# Nanobody mutations at the interface with a Niabella response regulatory domain-containing protein

Target, a response regulatory domain-containing protein from Niabella: MKKDVLIIEDDNDTGYLVAYVLKGAHYEVRRGASASDLEFELSAKLPDVILLDIMLPDGNGIDLCRKIKKSKLTSHIPVIIMSAHQSGNLEAARADGFINKTFRIMEVIASVKRVC

Starting nanobody (numbered sequentially along the chain, as is the target): EVQLVESGGGLVQPGGSLRLSCAASGFTVSSYAMAWFRQAPGKEREGVSGIGAILGGIYYADSVKGRFTISSDNAKNTVYLQMNSLRPEDTAVYYCARIVGSRGGGGFGTAEAYWGKGTLVTVSS

The two are predicted to dock like this:
Amino acid sequence: MKKDVLIIEDDNDTGYLVAYVLKGAHYEVRRGASASDLEFELSAKLPDVILLDIMLPDGNGIDLCRKIKKSKLTSHIPVIIMSAHQSGNLEAARADGFINKTFRIMEVIASVKRVC
Amino acid sequence: EVQLVESGGGLVQPGGSLRLSCAASGFTVSSYAMAWFRQAPGKEREGVSGIGAILGGIYYADSVKGRFTISSDNAKNTVYLQMNSLRPEDTAVYYCARIVGSRGGGGFGTAEAYWGKGTLVTVSS
């Protein structure tokens, strides 16, 4: 049974690369590019893990992670924050992990495996 | 049975206003992500605005921000789209949707949904 990974990343090249790597590791993958996409994909089917960019065109990934962790419907879903530079306030958001997109993007499989 | 019935479309001059209504039956609108989409002749259907059920966010396409307002009245099980400062480019069939998923990501444009029949909005001098 394949785990379902939801990737929320507004940079298409980064999103494609992460999806490609995870599909090669035999994950089911869904992609969105915005906070609105996150909302709609969660409404469709709850994923087994969320990869969430901090910088989104219509929201902040730290705030969204906080909301995910406060909702009874979604609080159980692991959230891995993706960041291009600083990690932000990961403890306050209760994120389950992080990936530095600039230097460590290829560690995505290990990061997903650790929280699933 | 899930049903979505749009109303409120019509002919309006540029700069005018319309309010679209989406009366829902067979489910409670506050329990699901609800959205408005539109499709102009010869173009792909595009997302206009949405209300989330999980995170509670309200979303607008850049082309309508500041002019359109999405809202709901849970007692009437109805979602609204207030459209102000209308432009000829807003001419389209507007669809109400209950979102059930997407076929490959990409937000509004690829959503799987229960769709209404649509209501035509024409903005013309």

All structures and all gains or losses in binding are computational predictions, and none has been checked by experiment.

## Round 1: A53->S

The CDR2 mutation A53->S improves the modelled interface and becomes the baseline. Like the alanine, S53 forms a backbone hydrogen bond to target E39. Serine adds a small hydroxyl near a polar stretch of target helix, but no new contact appears to account for the gain.

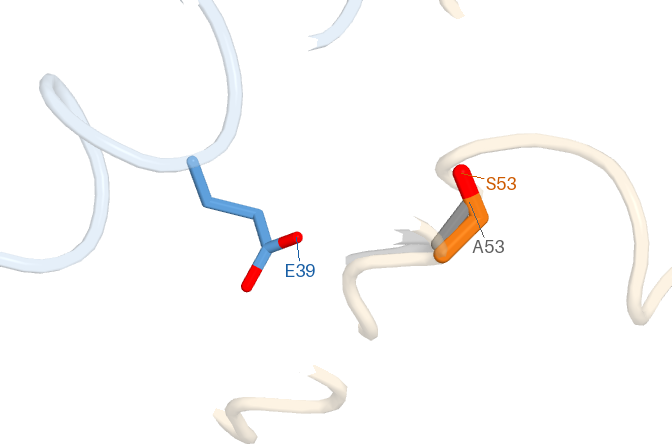
A53->S beside target E39, with the old side chain in gray, the new one in orange and target residues in blue. Each close-up shows one of several predicted models, with close polar atoms joined by dashes; some don't hold up in repeat predictions, and the text doesn't count them.

## Round 2: A35->N, I54->L, G101->F

Together, A35->N in CDR1, I54->L in CDR2 and G101->F in CDR3 rank far worse, and the baseline is kept. Binder A35 and G101 originally graze target F40 and A44, respectively, while I54 rests against target L42 and S43 and hydrogen-bonds to E39 through its backbone. The variant cannot be placed reliably on the target. Enlarging two small residues may crowd the interface, but the three effects cannot be separated.

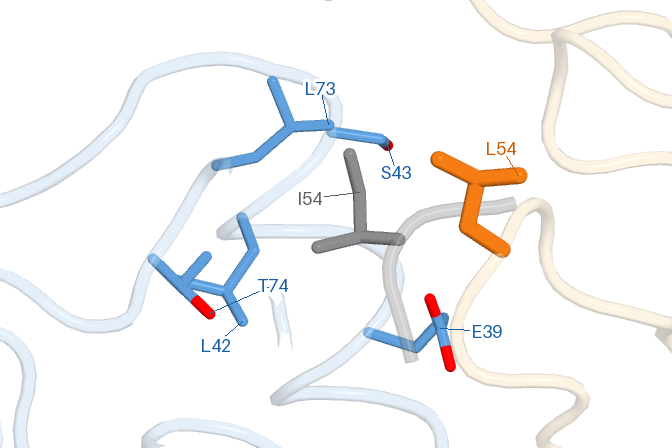
I54->L, with the variant overlaid on the baseline pose near target E39, L42, S43 and L73.

## Round 3: G57->K

G57->K in CDR2 is predicted to destabilize the complex severely and is discarded. The glycine forms a backbone hydrogen bond to target E39, whereas the lysine variant has no dependable binding mode. Although a positive charge might seem suited to this acidic neighborhood, the loop probably needs glycine's small size or backbone freedom.

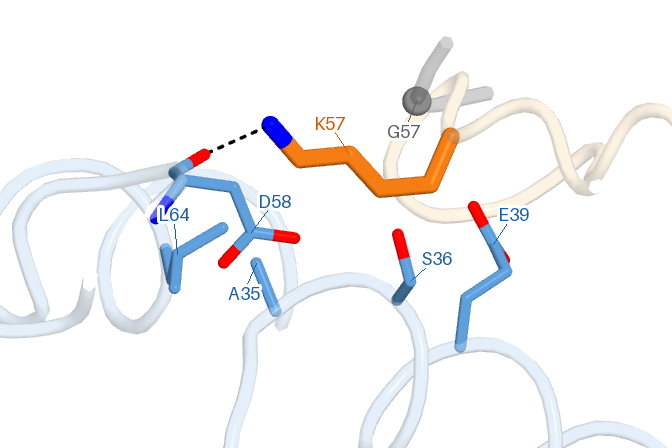
G57->K near target A35, S36, E39 and D58.

## Round 4: L55->V, Y59->V, G106->N

With L55->V and Y59->V in CDR2 and G106->N in CDR3, the modelled interface deteriorates, so none is retained. Binder V55 keeps the leucine's contacts with target L38, E39 and K67 but exchanges L42 and I68 for L64. Binder Y59 lies across target A35, S36 and E39 and hydrogen-bonds to E39; valine only brushes S36. Binder N106 gives up the glycine's faint contacts with target R31 and D37.

The pose shifts, bringing binder I54 against target E39 and L73 and taking binder A33 and I99 off target F40. The shorter CDR2 side chains plausibly fill the site less well, though no single mutation is isolated.

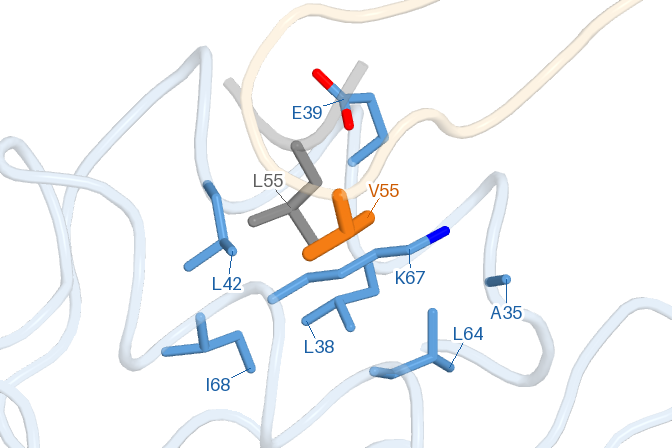
L55->V among target L38, E39, L42, L64, K67 and I68.

## Round 5: V100->L, A111->V, E112->D

The CDR3 mutations V100->L, A111->V and E112->D are together expected to enhance affinity, and all enter the baseline. Binder V111 reaches target F40, which the alanine does not steadily contact, and binder S102 gains a backbone hydrogen bond to target E41. Position 100 still only skims target A44, and position 112 remains without a stable partner. Added nonpolar cover for the F40 ring is an attractive explanation, but the gain belongs to the set.

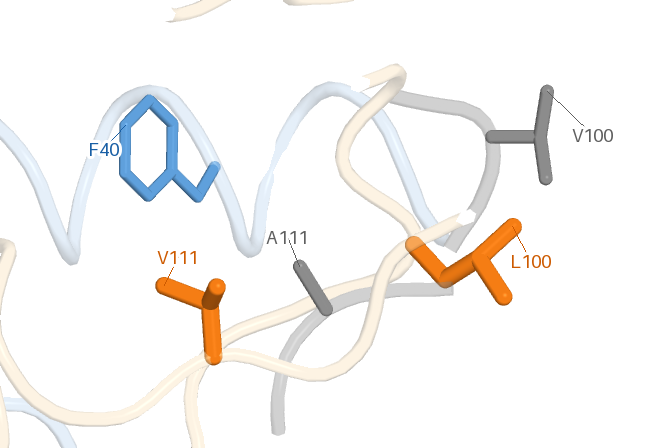
A111->V and V100->L, shown with target F40.

## Round 6: G105->E

G105->E in CDR3 ranks worse and is not carried forward. The glycine sits lightly against target R31, G32, A33 and D37. Glutamate instead forms a salt bridge with target K23, while binder V111 loses target F40. Reaching the new partner may displace the loop at a cost that the ion pair does not repay.

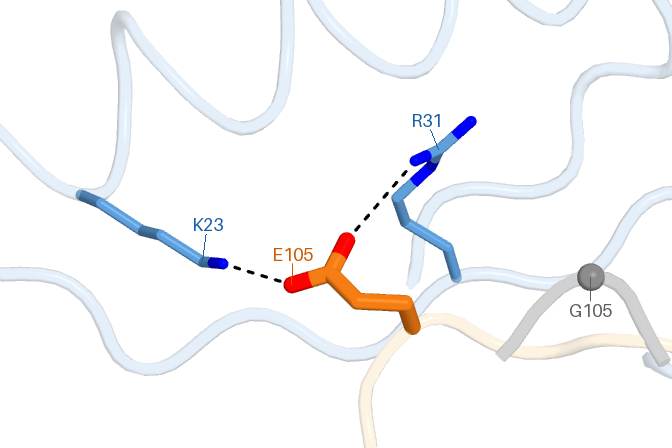
G105->E near target K23 and R31, with the baseline binder overlaid on the new pose.

## Round 7: G57->H

A large loss of affinity is predicted for G57->H in CDR2, so the glycine stays. Histidine leans against target A35 and E39, but the backbone hydrogen bond to E39 disappears. Binder Y59 also loses its contacts with both residues, including its own hydrogen bond. Taken with the lysine result, this suggests that a bulky side chain here disrupts the arrangement around target E39.

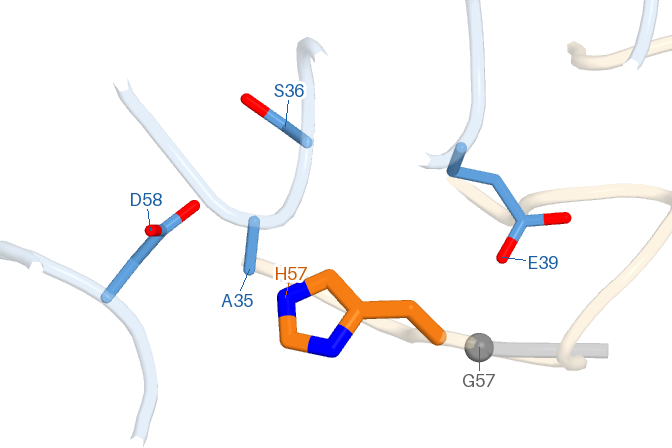
G57->H near target A35, S36, E39 and D58.

## Round 8: L55->Q

The modelled interface deteriorates sharply with L55->Q in CDR2, and the baseline is unchanged. Leucine nestles among target L38, E39, L42 and I68, with a backbone hydrogen bond to E39. The glutamine variant finds no convincing placement. Its polar amide is probably a poor match for this largely hydrophobic patch between two helices.

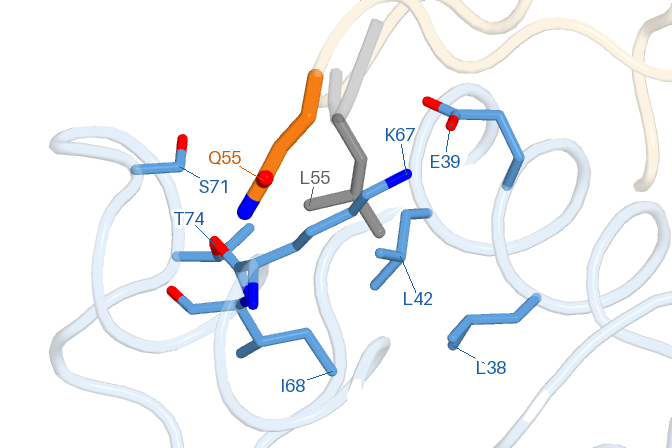
L55->Q, with the variant overlaid on the baseline pose near target L38, E39, L42 and I68.

## Round 9: I99->M

I99->M in CDR3 is predicted to destabilize the complex and is set aside. Both side chains contact target F40, but in the methionine variant binder V111 no longer does. The branched, more rigid isoleucine may better organize the nonpolar residues around the ring.

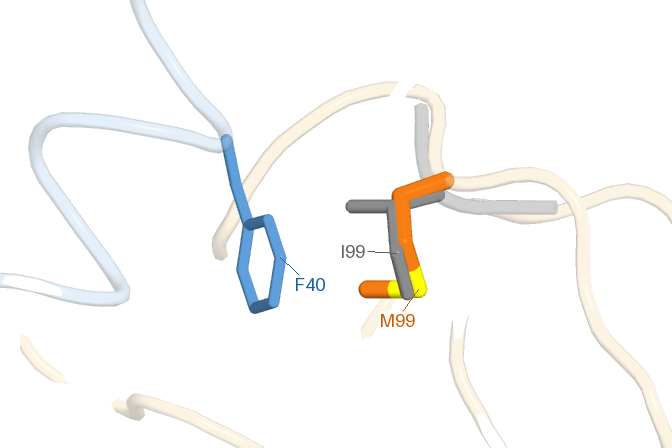
I99->M beside target F40.

## Round 10: L55->Y

L55->Y in CDR2 is expected to reduce affinity, and leucine is retained. Tyrosine keeps the backbone hydrogen bond to target E39 and the contacts with E39, L42 and I68. It leaves L38, extends to K67 and S71, and hydrogen-bonds to T74. Binder S53 and S102 also gain hydrogen bonds, to target S43 and the R31 backbone, respectively.

However, binder Y59 stops lying against target A35 and E39, and binder V111 leaves target F40. The larger ring appears to be accommodated at the expense of packing elsewhere.

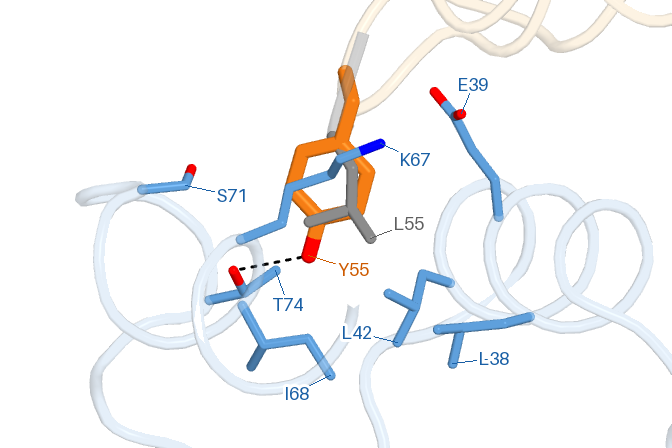
L55->Y among target L38, E39, L42, K67, I68, S71 and T74.

## Round 11: L55->N

Against the baseline, L55->N in CDR2 ranks far worse and is dropped. The nanobody adopts a different pose, in which N55 hydrogen-bonds to target N12 and touches R31, having left the leucine's site at L38, E39, L42 and I68. As with glutamine, an amide seems unable to anchor the loop in that hydrophobic patch.

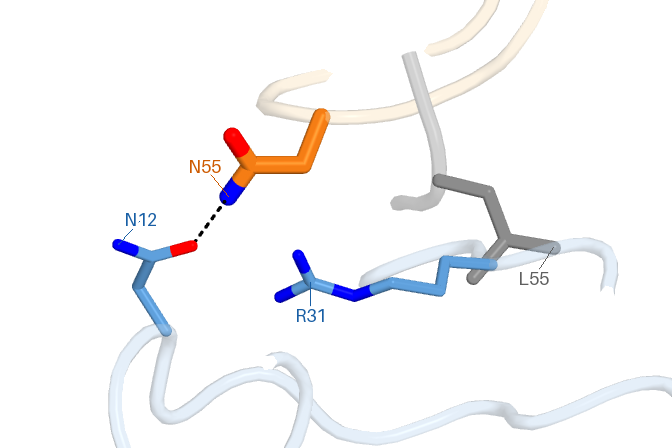
L55->N near target N12 and R31, with the baseline binder overlaid on the new pose.

## Round 12: S102->V

S102->V in CDR3 is predicted to stabilize the complex, giving a new baseline. Valine sacrifices the serine's side-chain hydrogen bond to target E41, keeps the backbone one, and adds F40 to the existing contacts with D37 and E41. Elsewhere, binder S53 gains a hydrogen bond to target S43, and binder L55 loses target L38. Covering more of F40 is likely worth more than the lost polar interaction.

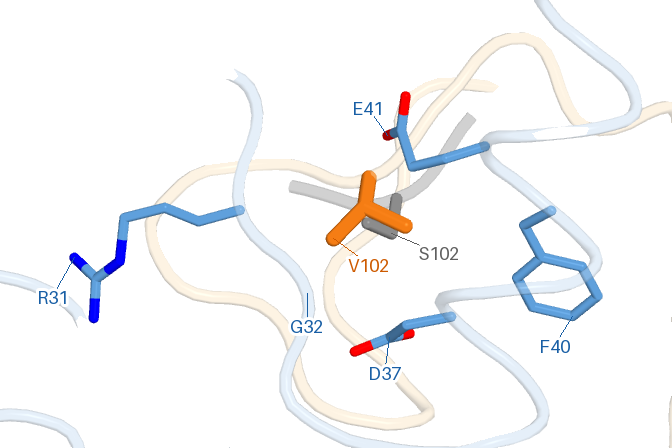
S102->V beside target D37, F40 and E41.

## Round 13: L100->M

L100->M in CDR3 leaves the ranking essentially unchanged, so leucine remains. Either side chain makes only glancing contact with target A44, consistent with a peripheral position that tolerates an exchange of similar nonpolar residues.

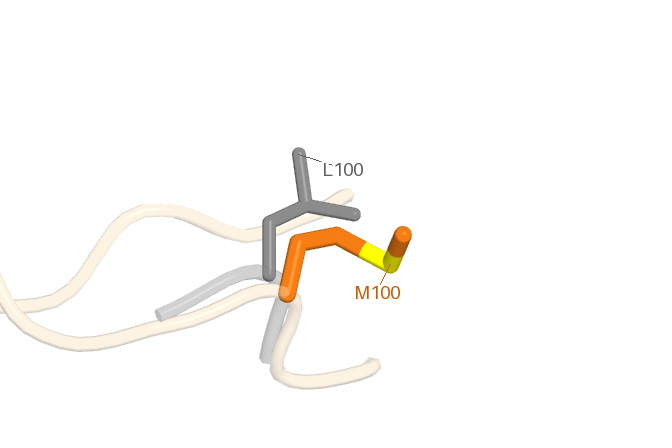
L100->M, with no target residue close enough to be drawn.

## Round 14: I54->L

On its own, I54->L in CDR2 makes the modelled interface deteriorate and is not adopted. Leucine preserves the backbone hydrogen bond to target E39 and the contacts with L42 and S43, and it also reaches L73. The contacts therefore do not explain the loss. Isoleucine's branching next to the backbone may better support the loop's shape.

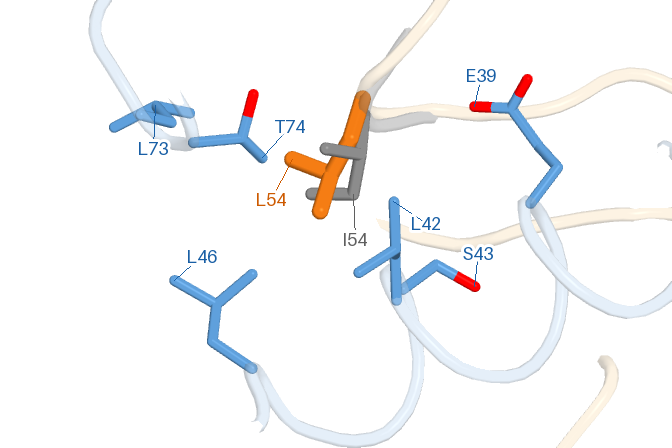
I54->L near target E39, L42, S43 and L73.

## Round 15: G107->K

Predicted affinity is about the same with G107->K in CDR3, and the baseline stands. Lysine trades the glycine's backbone hydrogen bond to target D37 for contact with D58, without a salt bridge. Binder G106 gains backbone hydrogen bonds to target S34 and D37, while binder F108 loses target S36. These changes appear to cancel.

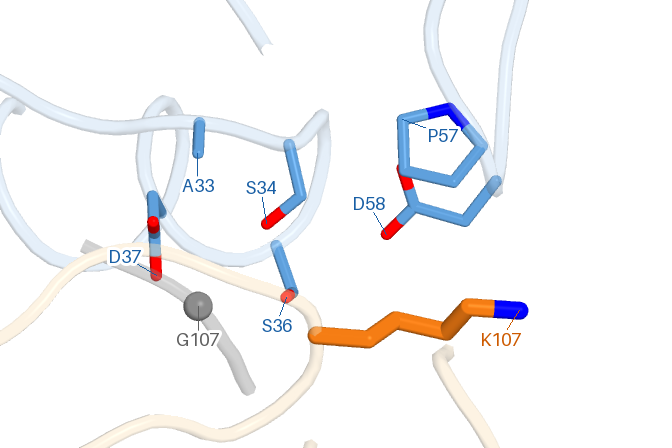
G107->K near target S34, S36, D37 and D58.

## Final design

The best design is the round 12 baseline, carrying A53->S, V100->L, S102->V, A111->V and E112->D. It ranks far better than the starting nanobody, and its interface is predicted with moderate confidence.

Final sequence: EVQLVESGGGLVQPGGSLRLSCAASGFTVSSYAMAWFRQAPGKEREGVSGIGSILGGIYYADSVKGRFTISSDNAKNTVYLQMNSLRPEDTAVYYCARILGVRGGGGFGTVDAYWGKGTLVTVSS

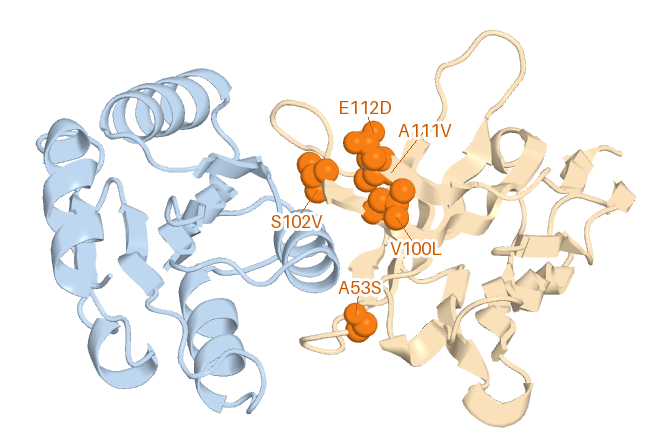
The final complex, with the target in pale blue, the binder in pale orange and side chains that differ from the start as orange spheres.

## What the target wants from a binder

The predictions favor a binder that grips the target helix from A35 to A44, chiefly around E39 and F40. Target F40 suits a nonpolar surround, supplied by binder A33, I99, V102, F108 and V111. Valine is preferred to serine at 102 and isoleucine to methionine at 99. Every variant that loses the contact between binder V111 and target F40 ranks worse.

Target E39 takes hydrogen bonds from the backbone of binder I54, L55 and G57 and from Y59. Here the predictions favor isoleucine at 54, glycine at 57 and leucine at 55, where it meets target L42 and I68. Tyrosine at 59 is worth keeping, although it is replaced only in combination. Serine is favored over alanine at 53 and, in the final design, hydrogen-bonds to target S43. Binder positions 100 and 107 tolerate methionine and lysine, respectively, without predicted benefit.

The predictions most strongly disfavor amides at binder position 55 and bulky side chains at 57. They also argue against tyrosine at 55 and glutamate at 105, whose new polar interactions come with the loss of established packing.